Researcher: The target is a nucleic acid-binding protein: MRKVIVNSTPLIVLCGIGKLNILKEMYEKIIITSAVFREVTAKDDSACVQIKSAGAWVHVEQIKDHGEKKMYKAKLHDGEVEVMILAQERSADLVILDDNAAKKTAKYLGLTVTGTLGVLVKAKRQGIIEEVRPLLSEMRQNGFYVSKTVESMVLEQAGE

The starting nanobody, numbered sequentially along its chain, is: QVQLQESGGGLVQAGGSLRLSCTVSGRISSTGAMGWFRQAAGKGREFVAAMEWSSGRTYHTDSVKGRFTISKDSAKNTMYLQMNSLKPEDTAVYYCAHTDGDVEYFLNLELLNWGQGTQVTVSS

The two are predicted to dock like this:
Amino acid sequence: MRKVIVNSTPLIVLCGIGKLNILKEMYEKIIITSAVFREVTAKDDSACVQIKSAGAWVHVEQIKDHGEKKMYKAKLHDGEVEVMILAQERSADLVILDDNAAKKTAKYLGLTVTGTLGVLVKAKRQGIIEEVRPLLSEMRQNGFYVSKTVESMVLEQAGE
Amino acid sequence: QVQLQESGGGLVQAGGSLRLSCTVSGRISSTGAMGWFRQAAGKGREFVAAMEWSSGRTYHTDSVKGRFTISKDSAKNTMYLQMNSLKPEDTAVYYCAHTDGDVEYFLNLELLNWGQGTQVTVSS
């Protein structure tokens, strides 16, 4: 079973299009940090309800080495720092992040990284979802920015 | 770590053909991917084609399907872009790109290693 650690933005985006269950189907379980959990459940909204209702397949874990946070704080949001630390402590197989600075940091640390769009493409290739195009449209309606170049690549990789 | 060298650009008349090469120094991961992007004057860098290195699975943007073919020669650590039926709108600087991750990393241009580019000019 893969150790998959997920940041706030992918959770919020997937909840916003009603597709949080993709992560369960692809990975069976995911790990989020205490900081990510607090961030996603800070408002009493649909994402909060979905995450709290997920039960056993969404594991909330705490980092052990809080001292390492100082090495990152100037560059990254606190939740992203905890994701990096936890990923190293657990030898994560995958980290799911959307922020470009966070992705660059994760790659520098030798972590395997994907974003929300990568998750959707893989879900389509695995037969978990039928089409990426309508979900991409919903994400845009919810404020997720996708450039024309990235849109073209997503649809091509999805075979649409 | 990986260094990319493009070649094969030049001036060609509409309807003509060119073959671009990208030679890779260093190791290409079995899970890696290679691809081509292009940038016309005053525009952003756009996706042209990509290949999963080990499997050879390829992807092409709609505007080049049927005209451009991405391929590789693994023994030479070289990726190619065969460009046929060239049009003036194909005029651009063409960039080779690489990642040790799979082809989904091409969704994140900041995660890619880039060549310096080669100019392709298609005259009417």

Modeller: All structures and binding changes here are model predictions, not experimental observations.

Researcher: The first variant combines L107I and E110A in CDR3. What do the original residues touch?

Modeller: The binder's Leu107 rests against the target's Leu117, Met153 and Val154, while Glu110 hydrogen-bonds to the target's Asn100 and contacts Lys104. The pair scores below the starting design. No reliable pose emerges, and the mutations' effects cannot be separated.

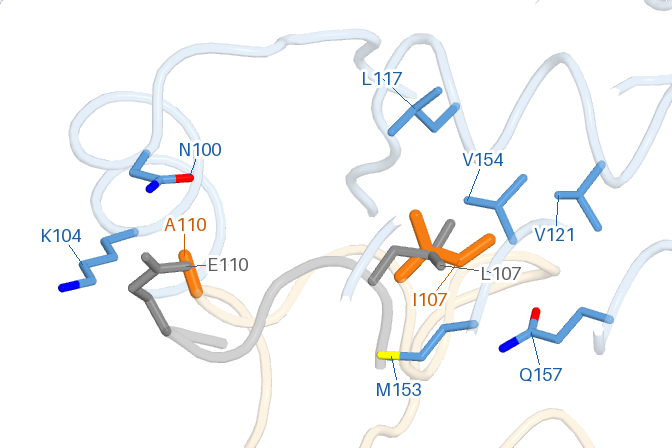
L107I and E110A near the target's Asn100, Lys104, Leu117, Met153 and Val154, with old side chains gray, new ones orange and target residues blue. Each close-up shows one of several predicted models, with close polar atoms joined by dashes; the description keeps to bonds found in a majority of the models.

Researcher: What about E110L alone, replacing that same glutamate?

Modeller: It is predicted to weaken binding greatly, and its placement is uncertain. Leucine can neither hydrogen-bond to the target's Asn100 nor complement the positive charge of Lys104, so this spot probably needs a polar side chain.

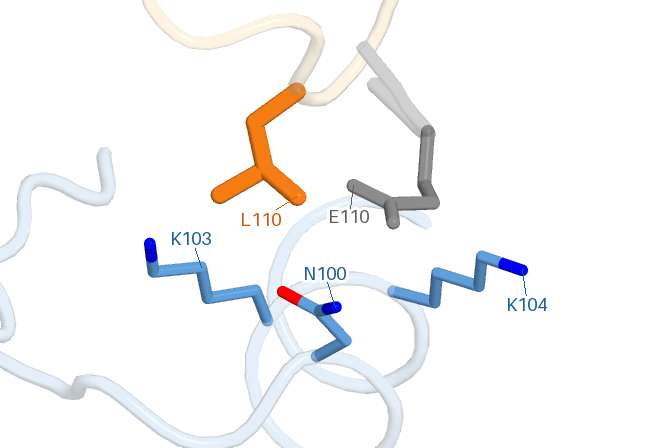
E110L laid onto the earlier pose, near the target's Asn100, Lys103 and Lys104.

Researcher: And G101N with V103I, both in CDR3?

Modeller: Gly101 has no steady target contact, while Val103 lies against the target's Gln157 and hydrogen-bonds to it through the backbone. The calculation favors the pair, which becomes the running best. Ile103 keeps those interactions, and Asn101 just grazes the target's Lys107. Replacing a flexible glycine may steady the loop, but this variant cannot credit either mutation alone.

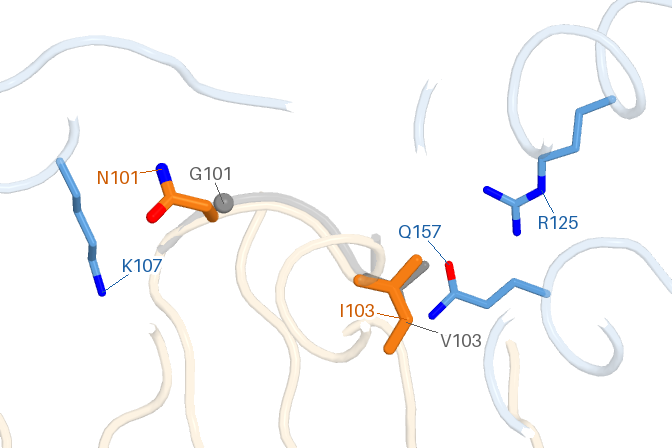
G101N and V103I with the target's Lys107, Arg125 and Gln157.

Researcher: What does N108D do?

Modeller: In the running best, the binder's Asn108 sits against the target's Lys103. The mutation is predicted to strengthen binding and is carried forward. Asp108 keeps the contact and adds a salt bridge to that lysine. The likely benefit is a complementary charge with almost no change in shape.

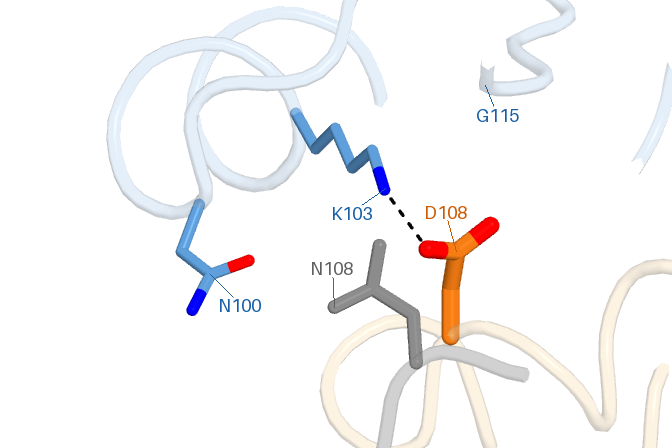
N108D with the target's Asn100, Lys103 and Gly115.

Researcher: How about L107R together with L112P?

Modeller: The binder's Leu107 contacts the target's Leu117, Met153, Val154 and Gln157, and its Leu112 brushes the target's Lys107. This variant scores far below the running best, without a dependable pose. Arginine would bring charge into a largely hydrophobic patch, and proline restricts the backbone, so either could be responsible.

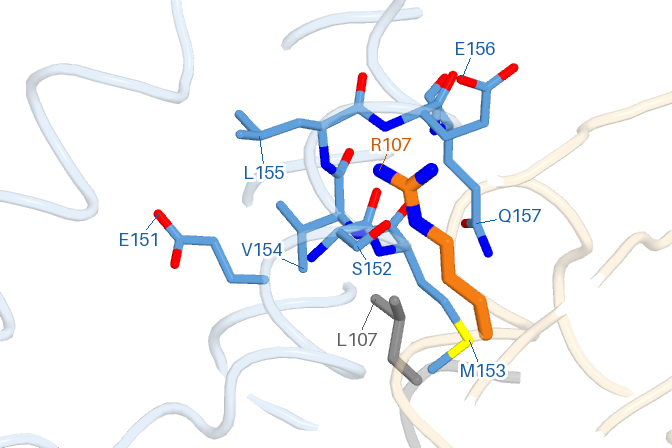
L107R overlaid on the earlier pose, beside target residues including Met153, Val154 and Gln157.

Researcher: What happens with N101W?

Modeller: The binder's Asn101 now only skims the target's Thr112. With tryptophan, the modelled interface deteriorates sharply. Trp101 leans on the target's Lys107 and the binder's Glu110 gains a hydrogen bond to Asn100, but framework Thr61 loses its hydrogen bond to the target's Ser152. The bulky ring may shift how the nanobody sits.

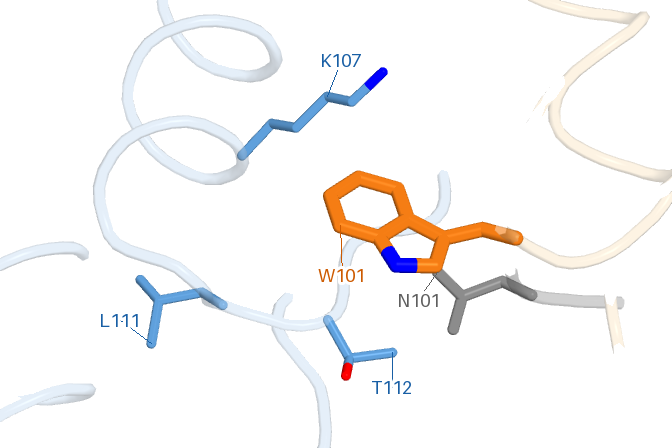
N101W with the target's Lys107, Leu111 and Thr112.

Researcher: And F106G, further along CDR3?

Modeller: Phe106 makes only light contact with the target's Met153 and Gln157. Glycine is strongly disfavored by the calculation, and the pose is unresolved. So little contact hardly explains this, though losing the side chain could loosen the loop next to the binder's Leu107.

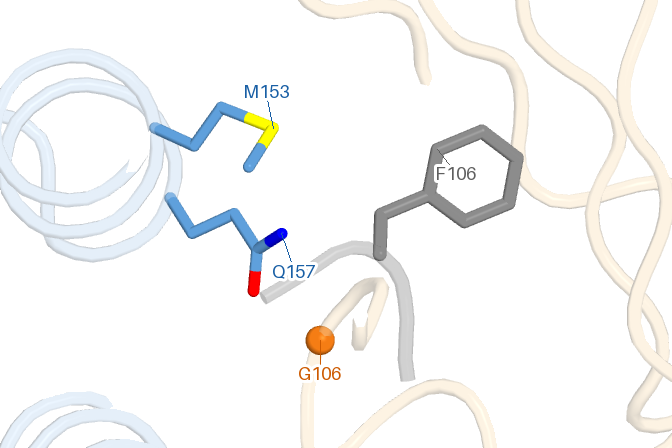
F106G laid onto the earlier pose, with the target's Met153 and Gln157.

Researcher: What if F106V replaces that lightly touching ring?

Modeller: It too is predicted to impair binding severely, with no trustworthy pose. Being hydrophobic is apparently not enough. Valine is short and branches next to the backbone, which may suit the loop poorly.

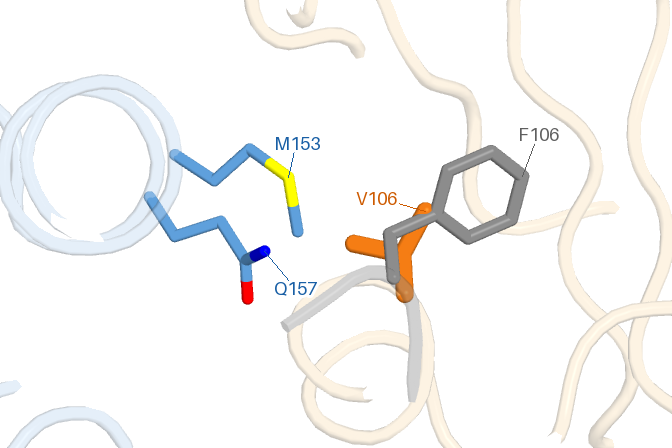
F106V beside the target's Met153 and Gln157.

Researcher: How does Y105I fare at the neighbouring position?

Modeller: The binder's Tyr105 lies on the target's Val113 and hydrogen-bonds to its backbone. The variant scores far below the running best. Ile105 scarcely reaches Val113, and the binder's Thr61 loses its hydrogen bond to Ser152. Isoleucine probably lacks the reach and broad face that tyrosine offers this target loop.

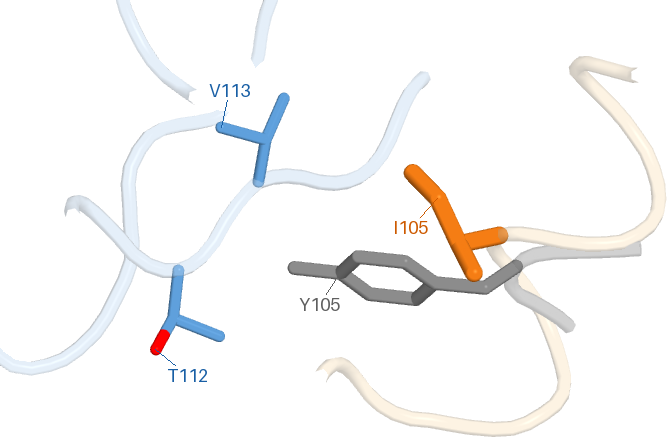
Y105I with the target's Thr112 and Val113.

Researcher: What about R57D in CDR2?

Modeller: The binder's Arg57 sits close to the target's Arg125, a like charge. Reversing it is predicted to weaken binding. Asp57 finds no steady target contact, and Thr61 again loses its bond to Ser152. Aspartate may be too short to pair with Arg125, and could repel the binder's Glu52, which already does.

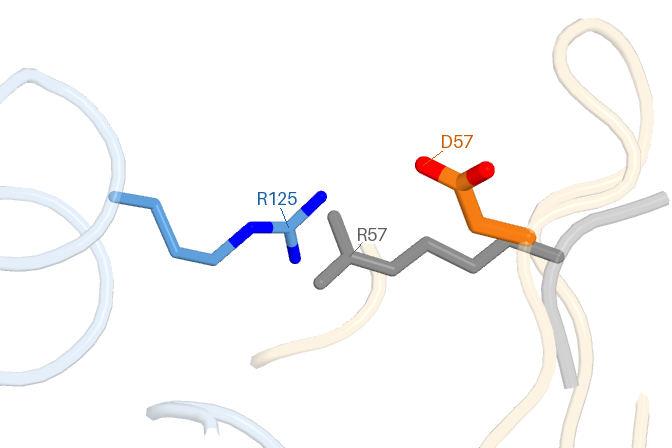
R57D and the target's Arg125.

Researcher: What does L107I do by itself?

Modeller: The binder's leucine touches the target's Leu117, Met153, Val154 and Gln157. Its isomer is disfavored by the calculation. Ile107 keeps the hydrophobic partners but loses Gln157, and the binder's Glu104 moves its salt bridge from Lys122 to Arg125 while gaining contact with Val121. Different branching seems to alter how the loop settles.

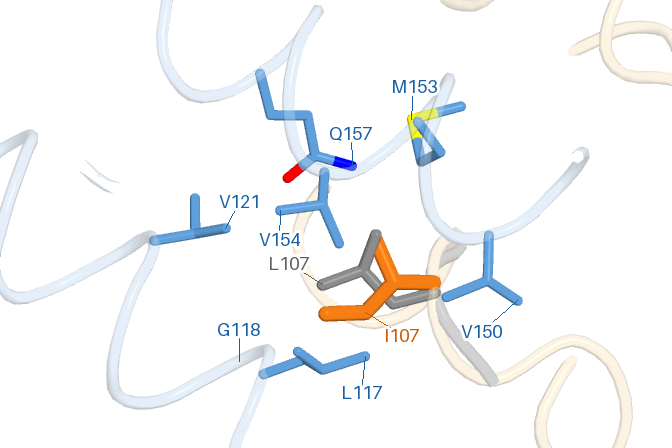
L107I among target residues including Leu117, Val121, Met153, Val154 and Gln157.

Researcher: And the same exchange in L112I?

Modeller: The binder's Leu112 only brushes the target's Lys107. The variant scores below the running best. Ile112 touches that lysine just as lightly, so target contacts do not account for the difference.

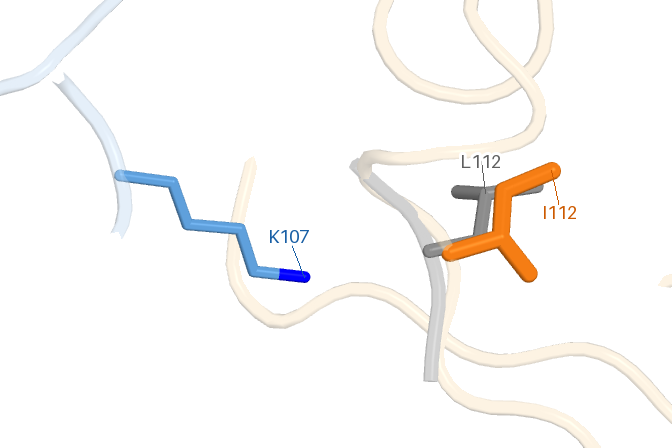
L112I next to the target's Lys107.

Researcher: How does F106L compare?

Modeller: It replaces the ring that grazes the target's Met153 and Gln157. The modelled interface improves, making this the running best. Leu106 touches those residues only lightly too, but other binder contacts change. Glu104 gains contact with the target's Val121 and a backbone hydrogen bond to Gln157, Phe47 meets Glu156, and Tyr105 loses its hydrogen bond to Val113. Leucine may supply bulk that glycine and valine lack while seating the loop better than phenylalanine.

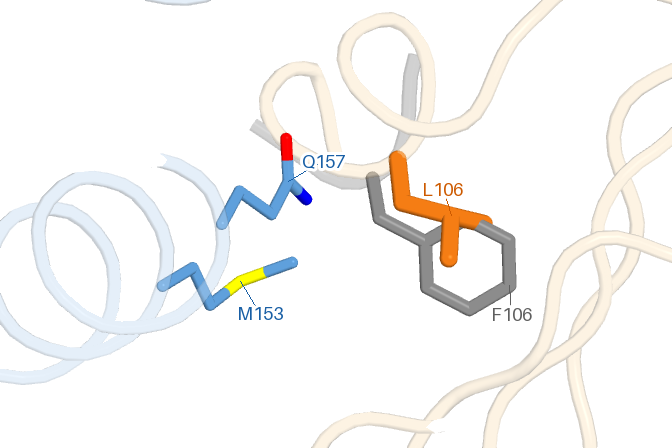
F106L with the target's Met153 and Gln157.

Researcher: What about L109G?

Modeller: The binder's Leu109 rests on the target's Met153. The calculation heavily disfavors glycine and yields no clear pose. It probably strips hydrophobic cover from the methionine and makes CDR3 more flexible.

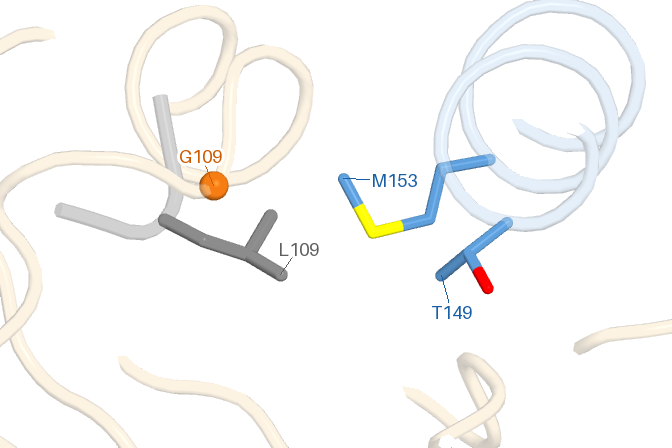
L109G with the target's Thr149 and Met153.

Researcher: And L112S combined with N113D?

Modeller: Both original binder residues lie at the fringe, skimming the target's Lys107. Together the mutations are predicted to impair binding greatly, and the docking is uncertain. Offering a negative charge near a lysine is evidently no guarantee, although neither mutation can be singled out.

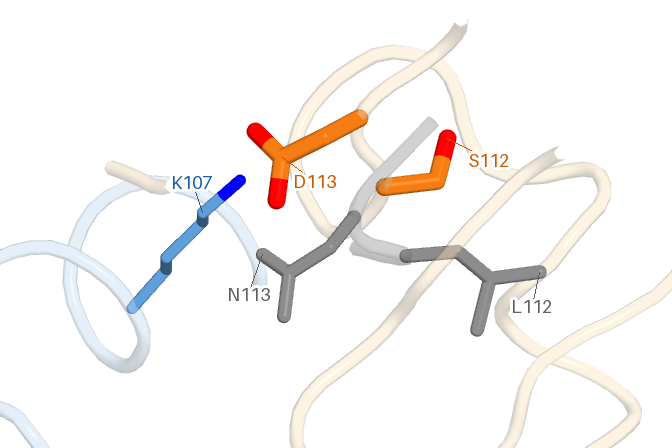
L112S and N113D near the target's Lys107.

Researcher: What if L112D goes in alone?

Modeller: It replaces the same glancing contact with the target's Lys107, and scores far below the running best, again without a reliable pose. Since isoleucine also falls short, leucine's shape and hydrophobicity may both support the binder's own loop.

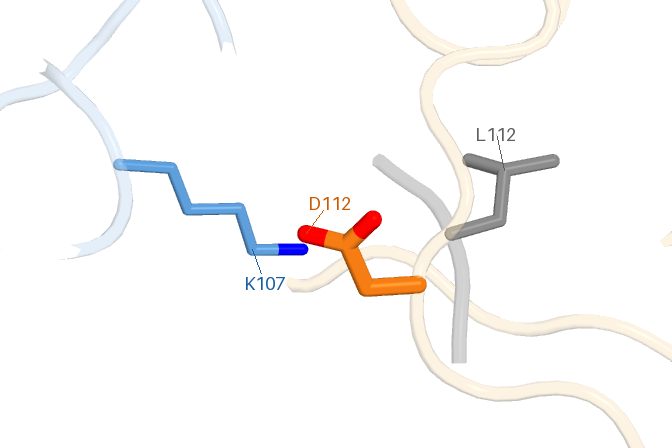
L112D superimposed on the earlier pose, beside the target's Lys107.

Researcher: What happens when I103V restores the starting residue?

Modeller: The binder's Ile103 contacts the target's Gln157 and makes a backbone hydrogen bond to it. Predicted binding is essentially unchanged, so isoleucine stays. Valine preserves both interactions. This hints that G101N supplied the earlier pair's gain, though the surrounding sequence has changed since.

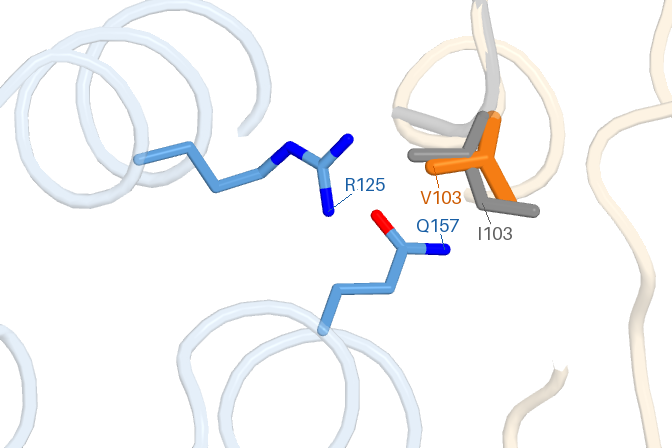
I103V with the target's Arg125 and Gln157.

Researcher: And I103N, at that same contact with Gln157?

Modeller: The modelled interface deteriorates badly. Asn103 instead contacts the target's Leu94 and Thr114, with hydrogen bonds to Thr114 and Lys122. The binder's Asn101 and Tyr105 gain hydrogen bonds too, but framework Phe47 and Thr61 lose theirs to the target's Thr149 and Ser152, and Glu104 leaves Gly118. The polar side chain appears to encourage a different, poorer arrangement.

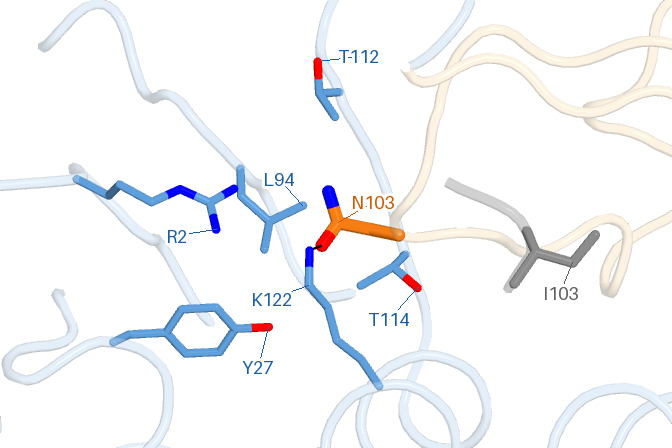
I103N with the old binder laid onto the new pose, near target residues including Leu94, Thr114 and Lys122.

Researcher: Which design is best overall?

Modeller: The one carrying G101N, V103I, F106L and N108D. It scores far above the start, with a confidently predicted interface: QVQLQESGGGLVQAGGSLRLSCTVSGRISSTGAMGWFRQAAGKGREFVAAMEWSSGRTYHTDSVKGRFTISKDSAKNTMYLQMNSLKPEDTAVYYCAHTDNDIEYLLDLELLNWGQGTQVTVSS

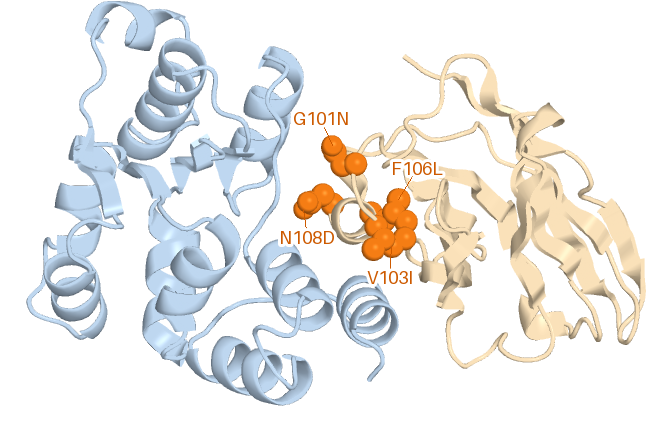
The final complex, with the target pale blue, the binder pale orange and side chains that differ from the start as orange spheres.

Researcher: What does this target want from a binder?

Modeller: The predictions favor a hydrophobic core with complementary charges around it. The binder's Leu107 covers the target's Leu117, Met153 and Val154, and Leu109, Phe37 and Phe47 also gather around Met153. Acidic side chains meet the target's basic ones: Asp108 pairs with Lys103, Glu110 with Lys104, Asp102 and Glu104 with Lys122, and Glu52 with Arg125. The binder's Tyr105 covers the target's Thr112 to Thr114, and Leu111 lies against Lys103, Lys104 and Lys107.

Within CDR3, the calculation prefers asparagine to tryptophan at 101, valine or isoleucine at 103, and leucine at 106 and 112, where shape seems to matter despite little target contact. It disfavors glycine at 106 or 109, isoleucine at 105 or 107, leucine at 110, and aspartate at 57 or 112, where a nearby positive charge on the target is not enough. Several poorer variants also lose the hydrogen bond from the binder's Thr61 to the target's Ser152, so the predictions favor loop changes that leave the framework's contacts in place.